# Fitting a nanobody to a helix-turn-helix protein

The surface this nanobody covers is a patch of helices and connecting loops on a helix-turn-helix protein from Xanthomonadaceae, where hydrophobic side chains lie among charged ones. All structures and binding outcomes here are computed predictions, not assay results.

Target: MEVSNTGARIRAARKELAMSQEHLSKRLGIHRATLGRWESDPSFVPSLDHLLALSHELDVGVAWLVGRNEQQATSAATRPNTRHELEERLMSVSKHVPVSVLVNVVTLLESATVYLDA

Starting nanobody: QVQLVESVGGLVQPGDSLRLSCAASGPNPDLSLTAWFRQVPGKEREFVSHIKLSGSTDYADSVEGRFTISRDSAKRTVYLQMNTLAPEDTAAYYCAARGALGVYGYEGLGKMSWGQGTLVTVSS

This is the structural model for those sequences.
Amino acid sequence: MEVSNTGARIRAARKELAMSQEHLSKRLGIHRATLGRWESDPSFVPSLDHLLALSHELDVGVAWLVGRNEQQATSAATRPNTRHELEERLMSVSKHVPVSVLVNVVTLLESATVYLDA
Amino acid sequence: QVQLVESVGGLVQPGDSLRLSCAASGPNPDLSLTAWFRQVPGKEREFVSHIKLSGSTDYADSVEGRFTISRDSAKRTVYLQMNTLAPEDTAAYYCAARGALGVYGYEGLGKMSWGQGTLVTVSS
Repeated sequence: MEVSNTGARIRAARKELAMSQEHLSKRLGIHRATLGRWESDPSFVPSLDHLLALSHELDVGVAWLVGRNEQQATSAATRPNTRHELEERLMSVSKHVPVSVLVNVVTLLESATVYLDA
Repeated sequence: QVQLVESVGGLVQPGDSLRLSCAASGPNPDLSLTAWFRQVPGKEREFVSHIKLSGSTDYADSVEGRFTISRDSAKRTVYLQMNTLAPEDTAAYYCAARGALGVYGYEGLGKMSWGQGTLVTVSS
């Protein structure tokens, strides 16, 4: 686990795609210098809006960007590794969330199906 | 292990078009990110294009407007349509992919799987 902060994780994901700071910052609608500071400041975490944009542009999880997958309370041995396992985990977790959160999750999934069918 | 197999490239003239394909096979072929890179001998591999899990696309400035990436999920295949080819586009083209489940919260930054590469030559 060499990558320990959000800035370093942004840089690693960007470099995996061989993408310049200039290119990524243009996609995000920010100045290249701002992205440079995000990547170099070990204590800085971008706003939620910027984390969502990074997640979308780099195809990485927000939880991974902020380090939450290292801080999960659940056992790593139970992490899903197949579509079926992920679907089972979704059903299990859904039993413990408020209905308002569940509505948002269902809405997101329905939106994704419309997008992929388009 | 996911395997990626690129189509045969070719030798073309300036202004020609060529379409590359990249087919994914093997266990658990659901991929979040599929991308094309290219490499001229003696230079570092460079980003060409990728298509995100959402279906949104991104292109290097040098190819935007000329190249189009697309995906056929039923065939587990990604395409790169290359139009208006120029000698500067001569390179070995590689497709690459990450597994979808590893990226979005459980495995951290997943390892890219790479195709074998295919040569595209645009005569000068």

Residues are numbered sequentially along each chain, not by an antibody scheme. Every edit is made in the binder, on the current lead, which at first is the starting nanobody.

## Step 1: Asp58Thr/Leu109Asp

How does predicted binding change with Asp58Thr/Leu109Asp? It deteriorates sharply, and the edits are dropped.

In CDR2, Asp58 forms a salt bridge with target Arg27 and a hydrogen bond with target His23. In CDR3, Leu109 lies against target Ala12, Ala13, Glu16 and Trp64. The variant has no reliable pose, and either the lost salt bridge or the new charge near target Glu16 could be responsible.

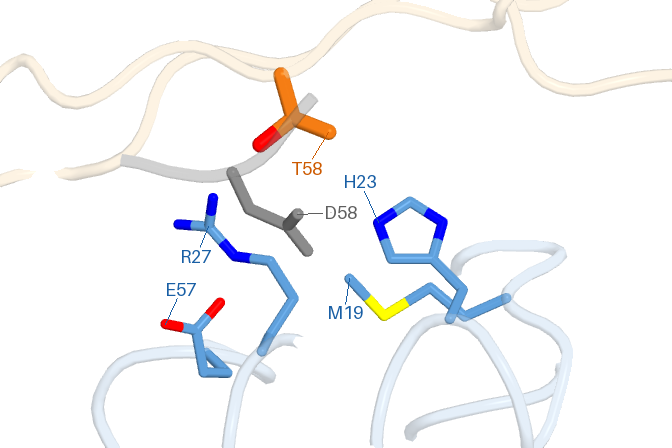
Asp58Thr, with the old side chain gray, the new one orange and target Met19, His23, Arg27 and Glu57 blue. Dashes in these pictures mark polar contacts in a single prediction; some don't hold up in repeat predictions, and the text doesn't count them.

## Step 2: His50Tyr

Which way does computed affinity move with His50Tyr? Upward, so this variant becomes the current lead.

His50, in CDR2, hydrogen-bonds to the backbone of target Glu57. Tyrosine keeps that bond, adds one to the glutamate side chain and rests against target Met19. Its longer ring and hydroxyl seem to suit this partly polar spot. Binder Lys52 loses its salt bridge with target Glu57 but escapes the like charge of target Arg27, while binder Ser32 and Ser56 gain hydrogen bonds.

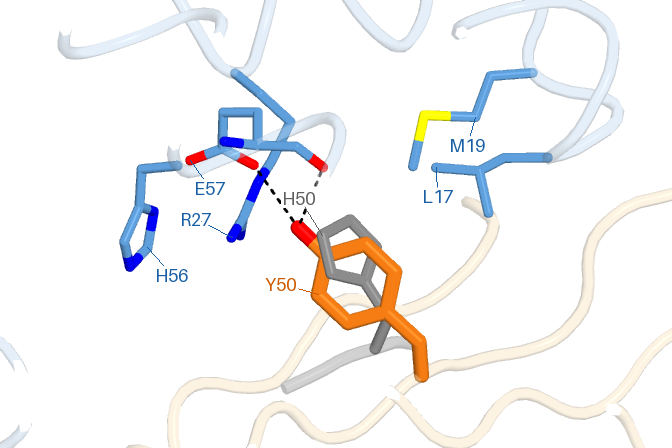
His50Tyr with target Leu17, Met19, Arg27, His56 and Glu57.

## Step 3: Tyr50Phe/Arg98His

Is Tyr50Phe/Arg98His expected to strengthen, weaken or preserve binding? It weakens it greatly, by this estimate, and the current lead stays.

Phenylalanine lacks the hydroxyl that can bond to target Glu57. Histidine, shorter and mostly neutral, is a poor substitute for CDR3's Arg98, which forms salt bridges with target Glu16 and Asp59. No dependable pose emerges, and the blame cannot be divided.

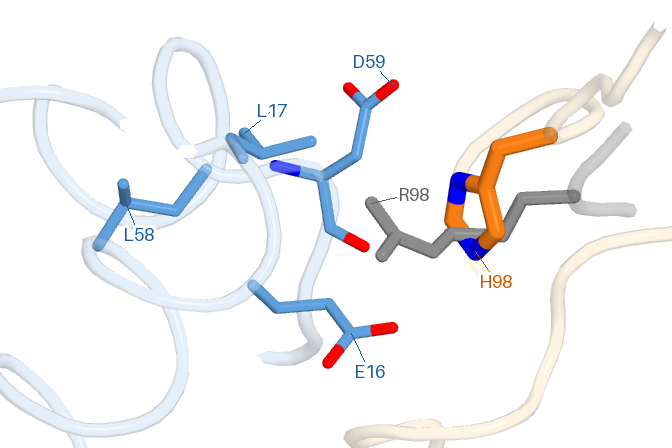
Arg98His with target Glu16, Leu17, Leu58 and Asp59.

## Step 4: Leu33Lys/Glu107Tyr

What happens to modelled binding with Leu33Lys/Glu107Tyr? It deteriorates severely, so neither edit is kept.

Leu33, in CDR1, sits against target Leu17 and Asp59, and Glu107, in CDR3, touches target Arg79. The edits put a charge beside a hydrophobic residue and remove an acid beside a basic one, but without a settled pose the cause is unclear.

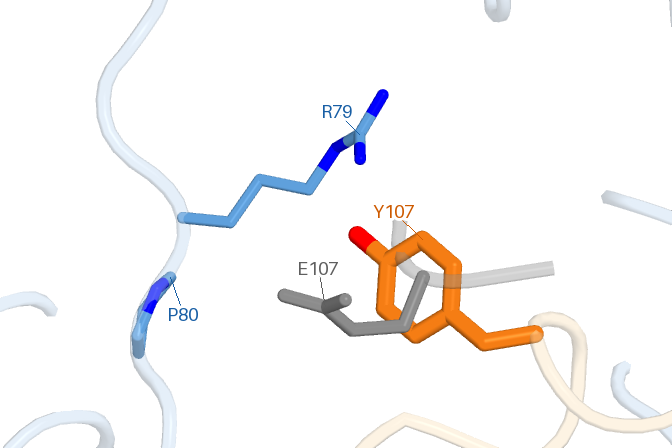
Glu107Tyr laid onto the earlier pose, with target Arg79 and Pro80.

## Step 5: Val103Gly/Glu107Tyr

Where does predicted affinity go with Val103Gly/Glu107Tyr? It stays about level, and the current lead remains.

Val103, in CDR3, has no lasting target contact, whereas glycine makes a backbone-to-backbone hydrogen bond with target Gly61. Tyr107 trades the contact with target Arg79 for packing against target Pro80 and a hydrogen bond to target Arg89. New contacts evidently need not bring a net gain.

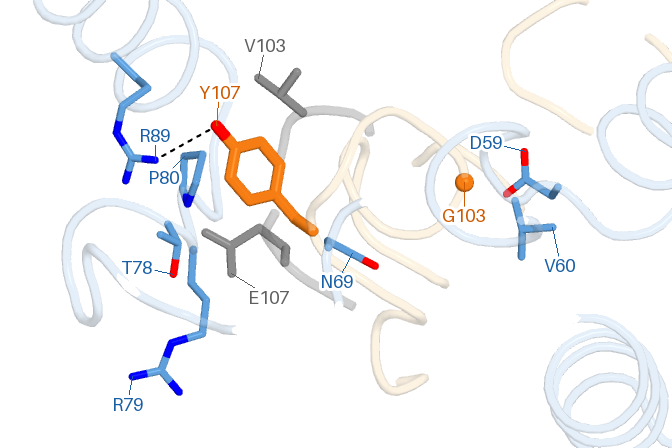
Val103Gly/Glu107Tyr with target Asp59, Val60, Asn69, Thr78, Arg79, Pro80 and Arg89.

## Step 6: Leu33Tyr/Ser56Asn

By the best estimate, does Leu33Tyr/Ser56Asn strengthen, weaken or preserve binding? It weakens it greatly, and both edits are discarded.

Tyrosine is bulkier than the leucine that meets target Leu17 and Asp59. Asparagine could disturb the hydrogen bond from Ser56, in CDR2, to target His56. The variant cannot be placed reliably, so both explanations remain open.

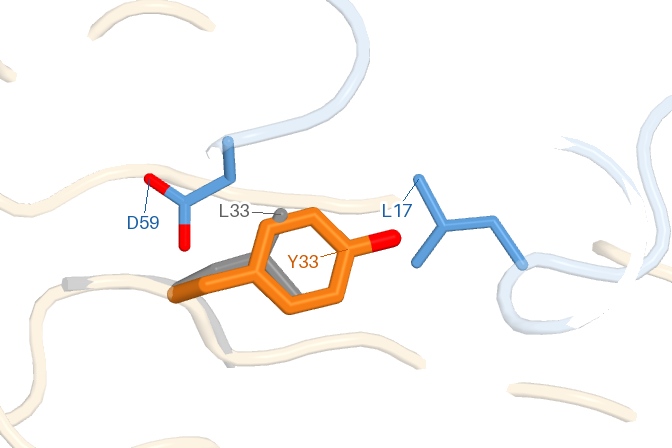
Leu33Tyr laid onto the earlier pose, with target Leu17 and Asp59.

## Step 7: Leu33Glu/Glu107Asp

In which direction does Leu33Glu/Glu107Asp take predicted binding? It deteriorates steeply, leaving the current lead in place.

Again the pose is uncertain. Glu33 would bring a negative charge close to target Asp59, and the shorter Asp107 might fall short of target Arg79. Repulsion is plausible, though this pair cannot establish it.

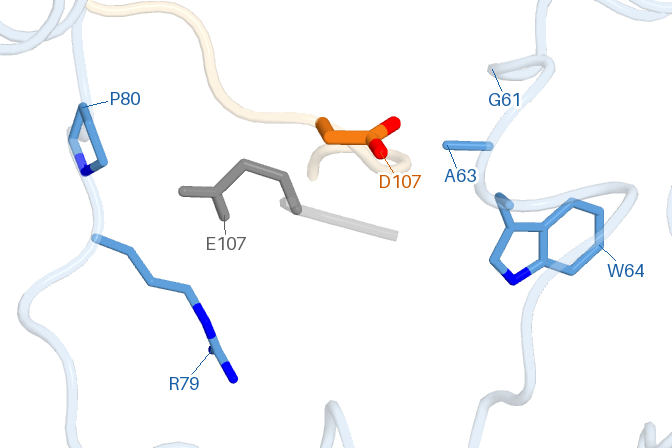
Glu107Asp laid onto the earlier pose, with target Gly61, Ala63, Trp64, Arg79 and Pro80.

## Step 8: Leu33Lys

Which way does computed affinity move with Leu33Lys alone? Essentially nowhere, so leucine stays.

Lysine gives up target Leu17 but still lies against target Asp59 and hydrogen-bonds to its backbone. The pose shifts, and binder Tyr50 leaves target Met19 for target Leu17 and Asp59, perhaps compensating. The collapse in step 4 therefore seems to depend on the combination of edits.

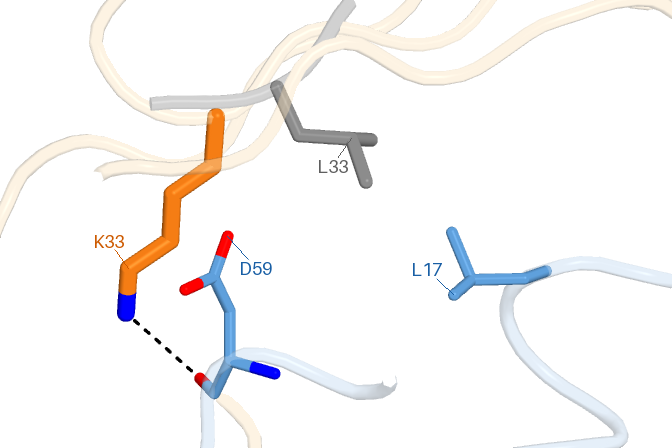
Leu33Lys with target Leu17 and Asp59.

## Step 9: Leu33Tyr

Should Leu33Tyr alone strengthen, weaken or preserve binding? The prediction is that it weakens it greatly, and it is set aside.

No credible pose replaces the one in which leucine meets target Leu17 and Asp59. A rigid ring may not fit where flexible lysine can. This edit is enough to account for step 6, leaving Ser56Asn unjudged.

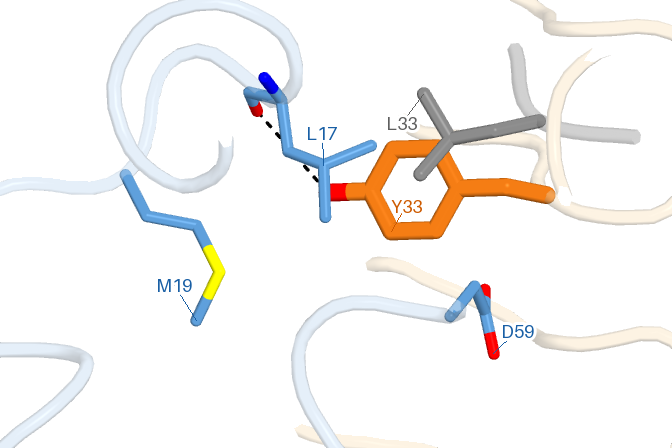
Leu33Tyr with target Leu17, Met19 and Asp59.

## Step 10: Leu33Ile

How does modelled binding respond to Leu33Ile? It deteriorates sharply, and the current lead holds.

Isoleucine still touches target Leu17 and Asp59, but the pose shifts. Framework Phe47 loses target Ala18 and Met19, binder Ser32 loses its bond to target Asp59, and binder Lys52 again approaches target Arg27. Branching nearer the backbone may force this rearrangement, suggesting that shape matters more here than hydrophobicity alone.

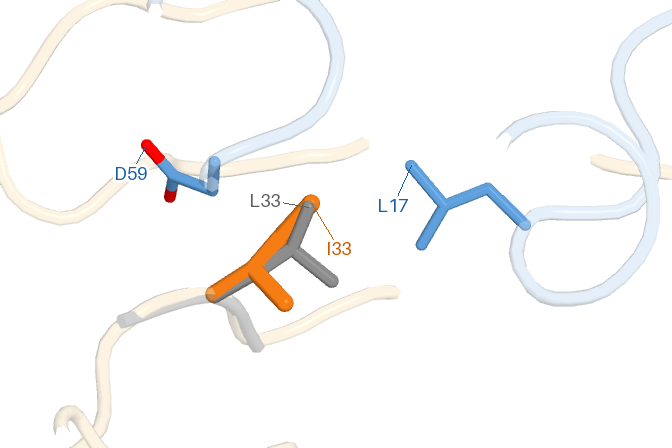
Leu33Ile with target Leu17 and Asp59, the old binder laid onto the new pose.

## Step 11: Asn28Thr/Leu109Pro

Which direction does predicted affinity take with Asn28Thr/Leu109Pro? Upward, and the pair enters the current lead.

Neither residue at position 28, in CDR1, holds a steady target contact. Leu109 by now only grazes target Val60, whereas proline nestles against both Val60 and Trp64 and may stiffen CDR3. The contacts point to proline, although the edits are not separated.

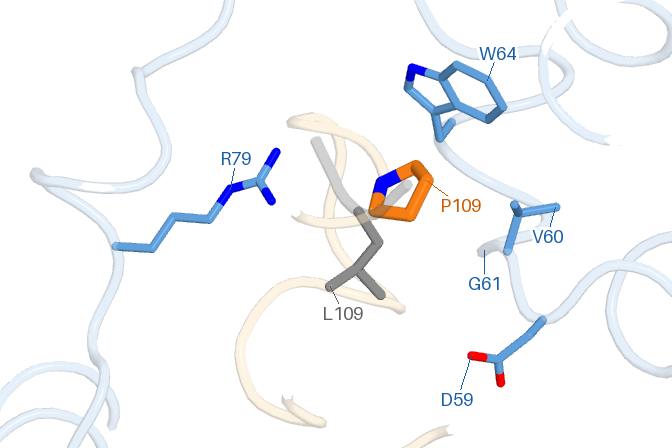
Leu109Pro with target Asp59, Val60, Gly61, Trp64 and Arg79.

## Step 12: Met112Leu

Is Met112Leu estimated to strengthen, weaken or preserve binding? It weakens it, by this estimate, and is not adopted.

Both CDR3 side chains lie against target Glu16, and Leu112 adds a backbone hydrogen bond to it. However, binder Phe47 loses target Met19 and binder Lys52 loses target Asp59. These losses may outweigh the local gain.

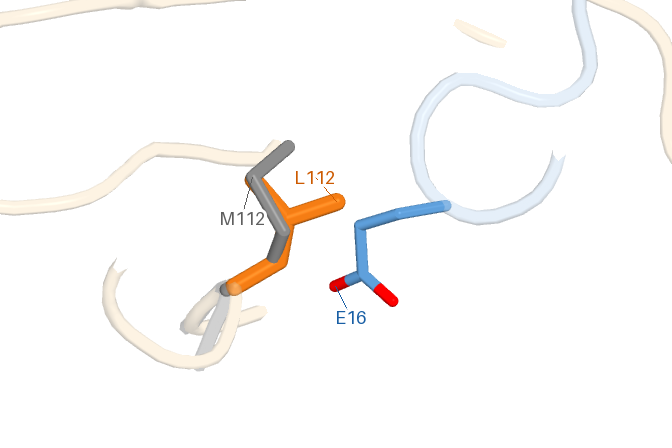
Met112Leu with target Glu16, the old binder laid onto the new pose.

## Step 13: Ser54Asp/Met112Leu

What change in binding is predicted for Ser54Asp/Met112Leu? It improves, and both edits join the current lead.

Ser54, in CDR2, has no persistent contact at this stage, but aspartate hydrogen-bonds to target His56, a natural partner for a carboxylate. Leu112 stays against target Glu16, and binder Phe47 gains a backbone-to-backbone bond with target Ala18. Since Met112Leu alone fares worse, Asp54 appears to make the difference, at least alongside leucine.

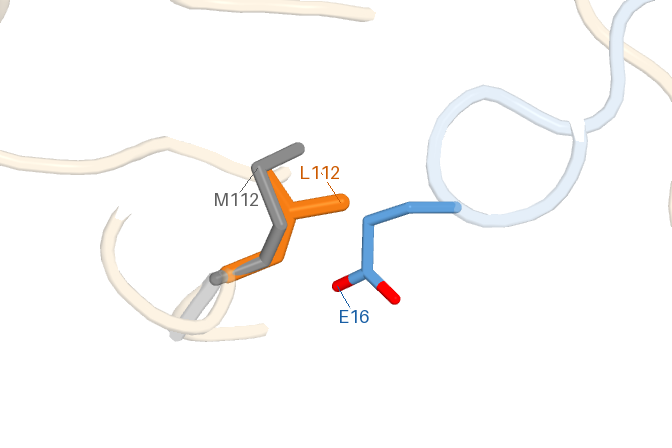
Met112Leu with target Glu16, the old binder laid onto the new pose.

## Step 14: Pro109Asn

Where does computed affinity move with Pro109Asn? Downward, so proline stays.

Asparagine keeps the contact with target Trp64 but loses target Val60. Binder Tyr50 also stops packing against target Glu57, though binder Leu101 reaches target Asn81. A polar, more flexible residue probably suits this hydrophobic patch less well.

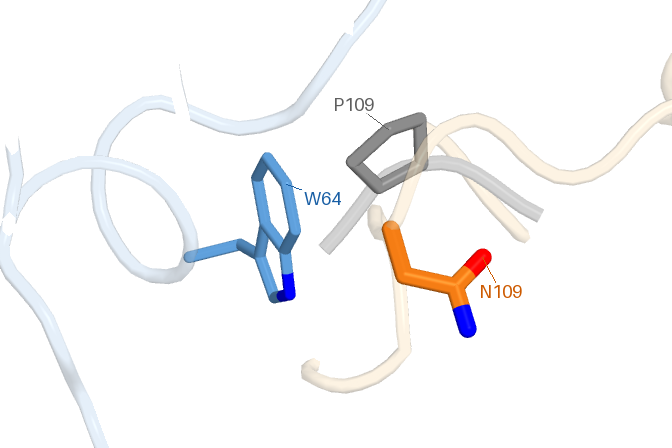
Pro109Asn with target Trp64, the old binder laid onto the new pose.

## Step 15: Tyr50Ser/Arg98Gln

Does Tyr50Ser/Arg98Gln strengthen, weaken or preserve predicted binding? It weakens it greatly, and the current lead stands.

Serine makes no lasting contact where tyrosine spans target Met19 and Glu57. Glutamine still hydrogen-bonds to target Asp59 but loses the salt bridge and the bond to target Leu58's backbone. Binder Phe47 also loses target His23. As in step 3, the two positions change together, so their shares are unknown.

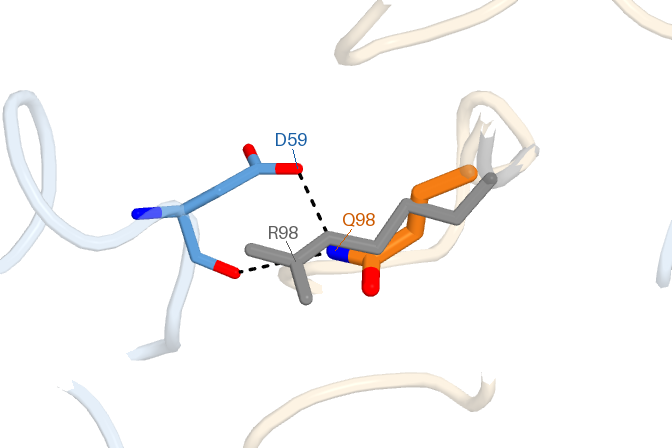
Arg98Gln with target Asp59, the old binder laid onto the new pose.

## What this target wants

The best design, from step 13, carries Asn28Thr/His50Tyr/Ser54Asp/Leu109Pro/Met112Leu. Its modelled interface is confident, and it is predicted to bind far better than the start.

Final nanobody: QVQLVESVGGLVQPGDSLRLSCAASGPTPDLSLTAWFRQVPGKEREFVSYIKLDGSTDYADSVEGRFTISRDSAKRTVYLQMNTLAPEDTAAYYCAARGALGVYGYEGPGKLSWGQGTLVTVSS

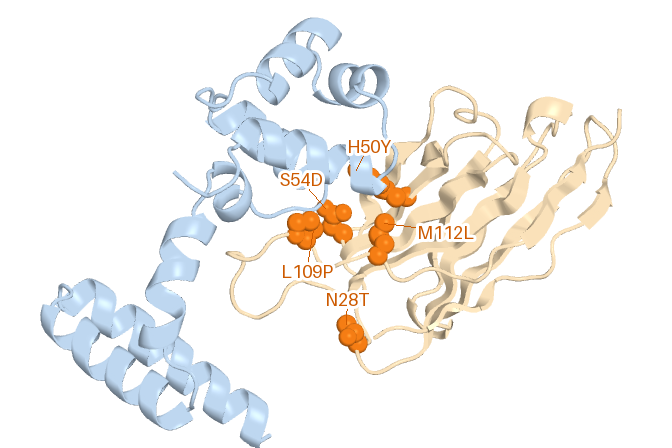
The whole final complex, target pale blue and binder pale orange, with side chains that differ from the start as orange spheres.

The predictions favor hydrophobic cover for target Leu17, Ala18 and Met19, supplied by binder Leu33 and the unedited framework residues Phe37 and Phe47. They favor tyrosine at 50 for target Met19 and Glu57, aspartate at 54 for target His56, and proline at 109 for target Val60 and Trp64.

They also support keeping complementary charges: binder Asp58 with target Arg27, Asp61 with target Lys26, and Arg98 with target Asp59. The evidence here is less direct, since positions 58 and 98 change only in paired edits and 61 never changes.

The edits they disfavor on their own are tyrosine or isoleucine at 33, asparagine at 109, and leucine at 112 without Asp54. Even edits that seem tolerated elsewhere, such as Leu33Lys and Glu107Tyr, can undo the modelled interface when combined.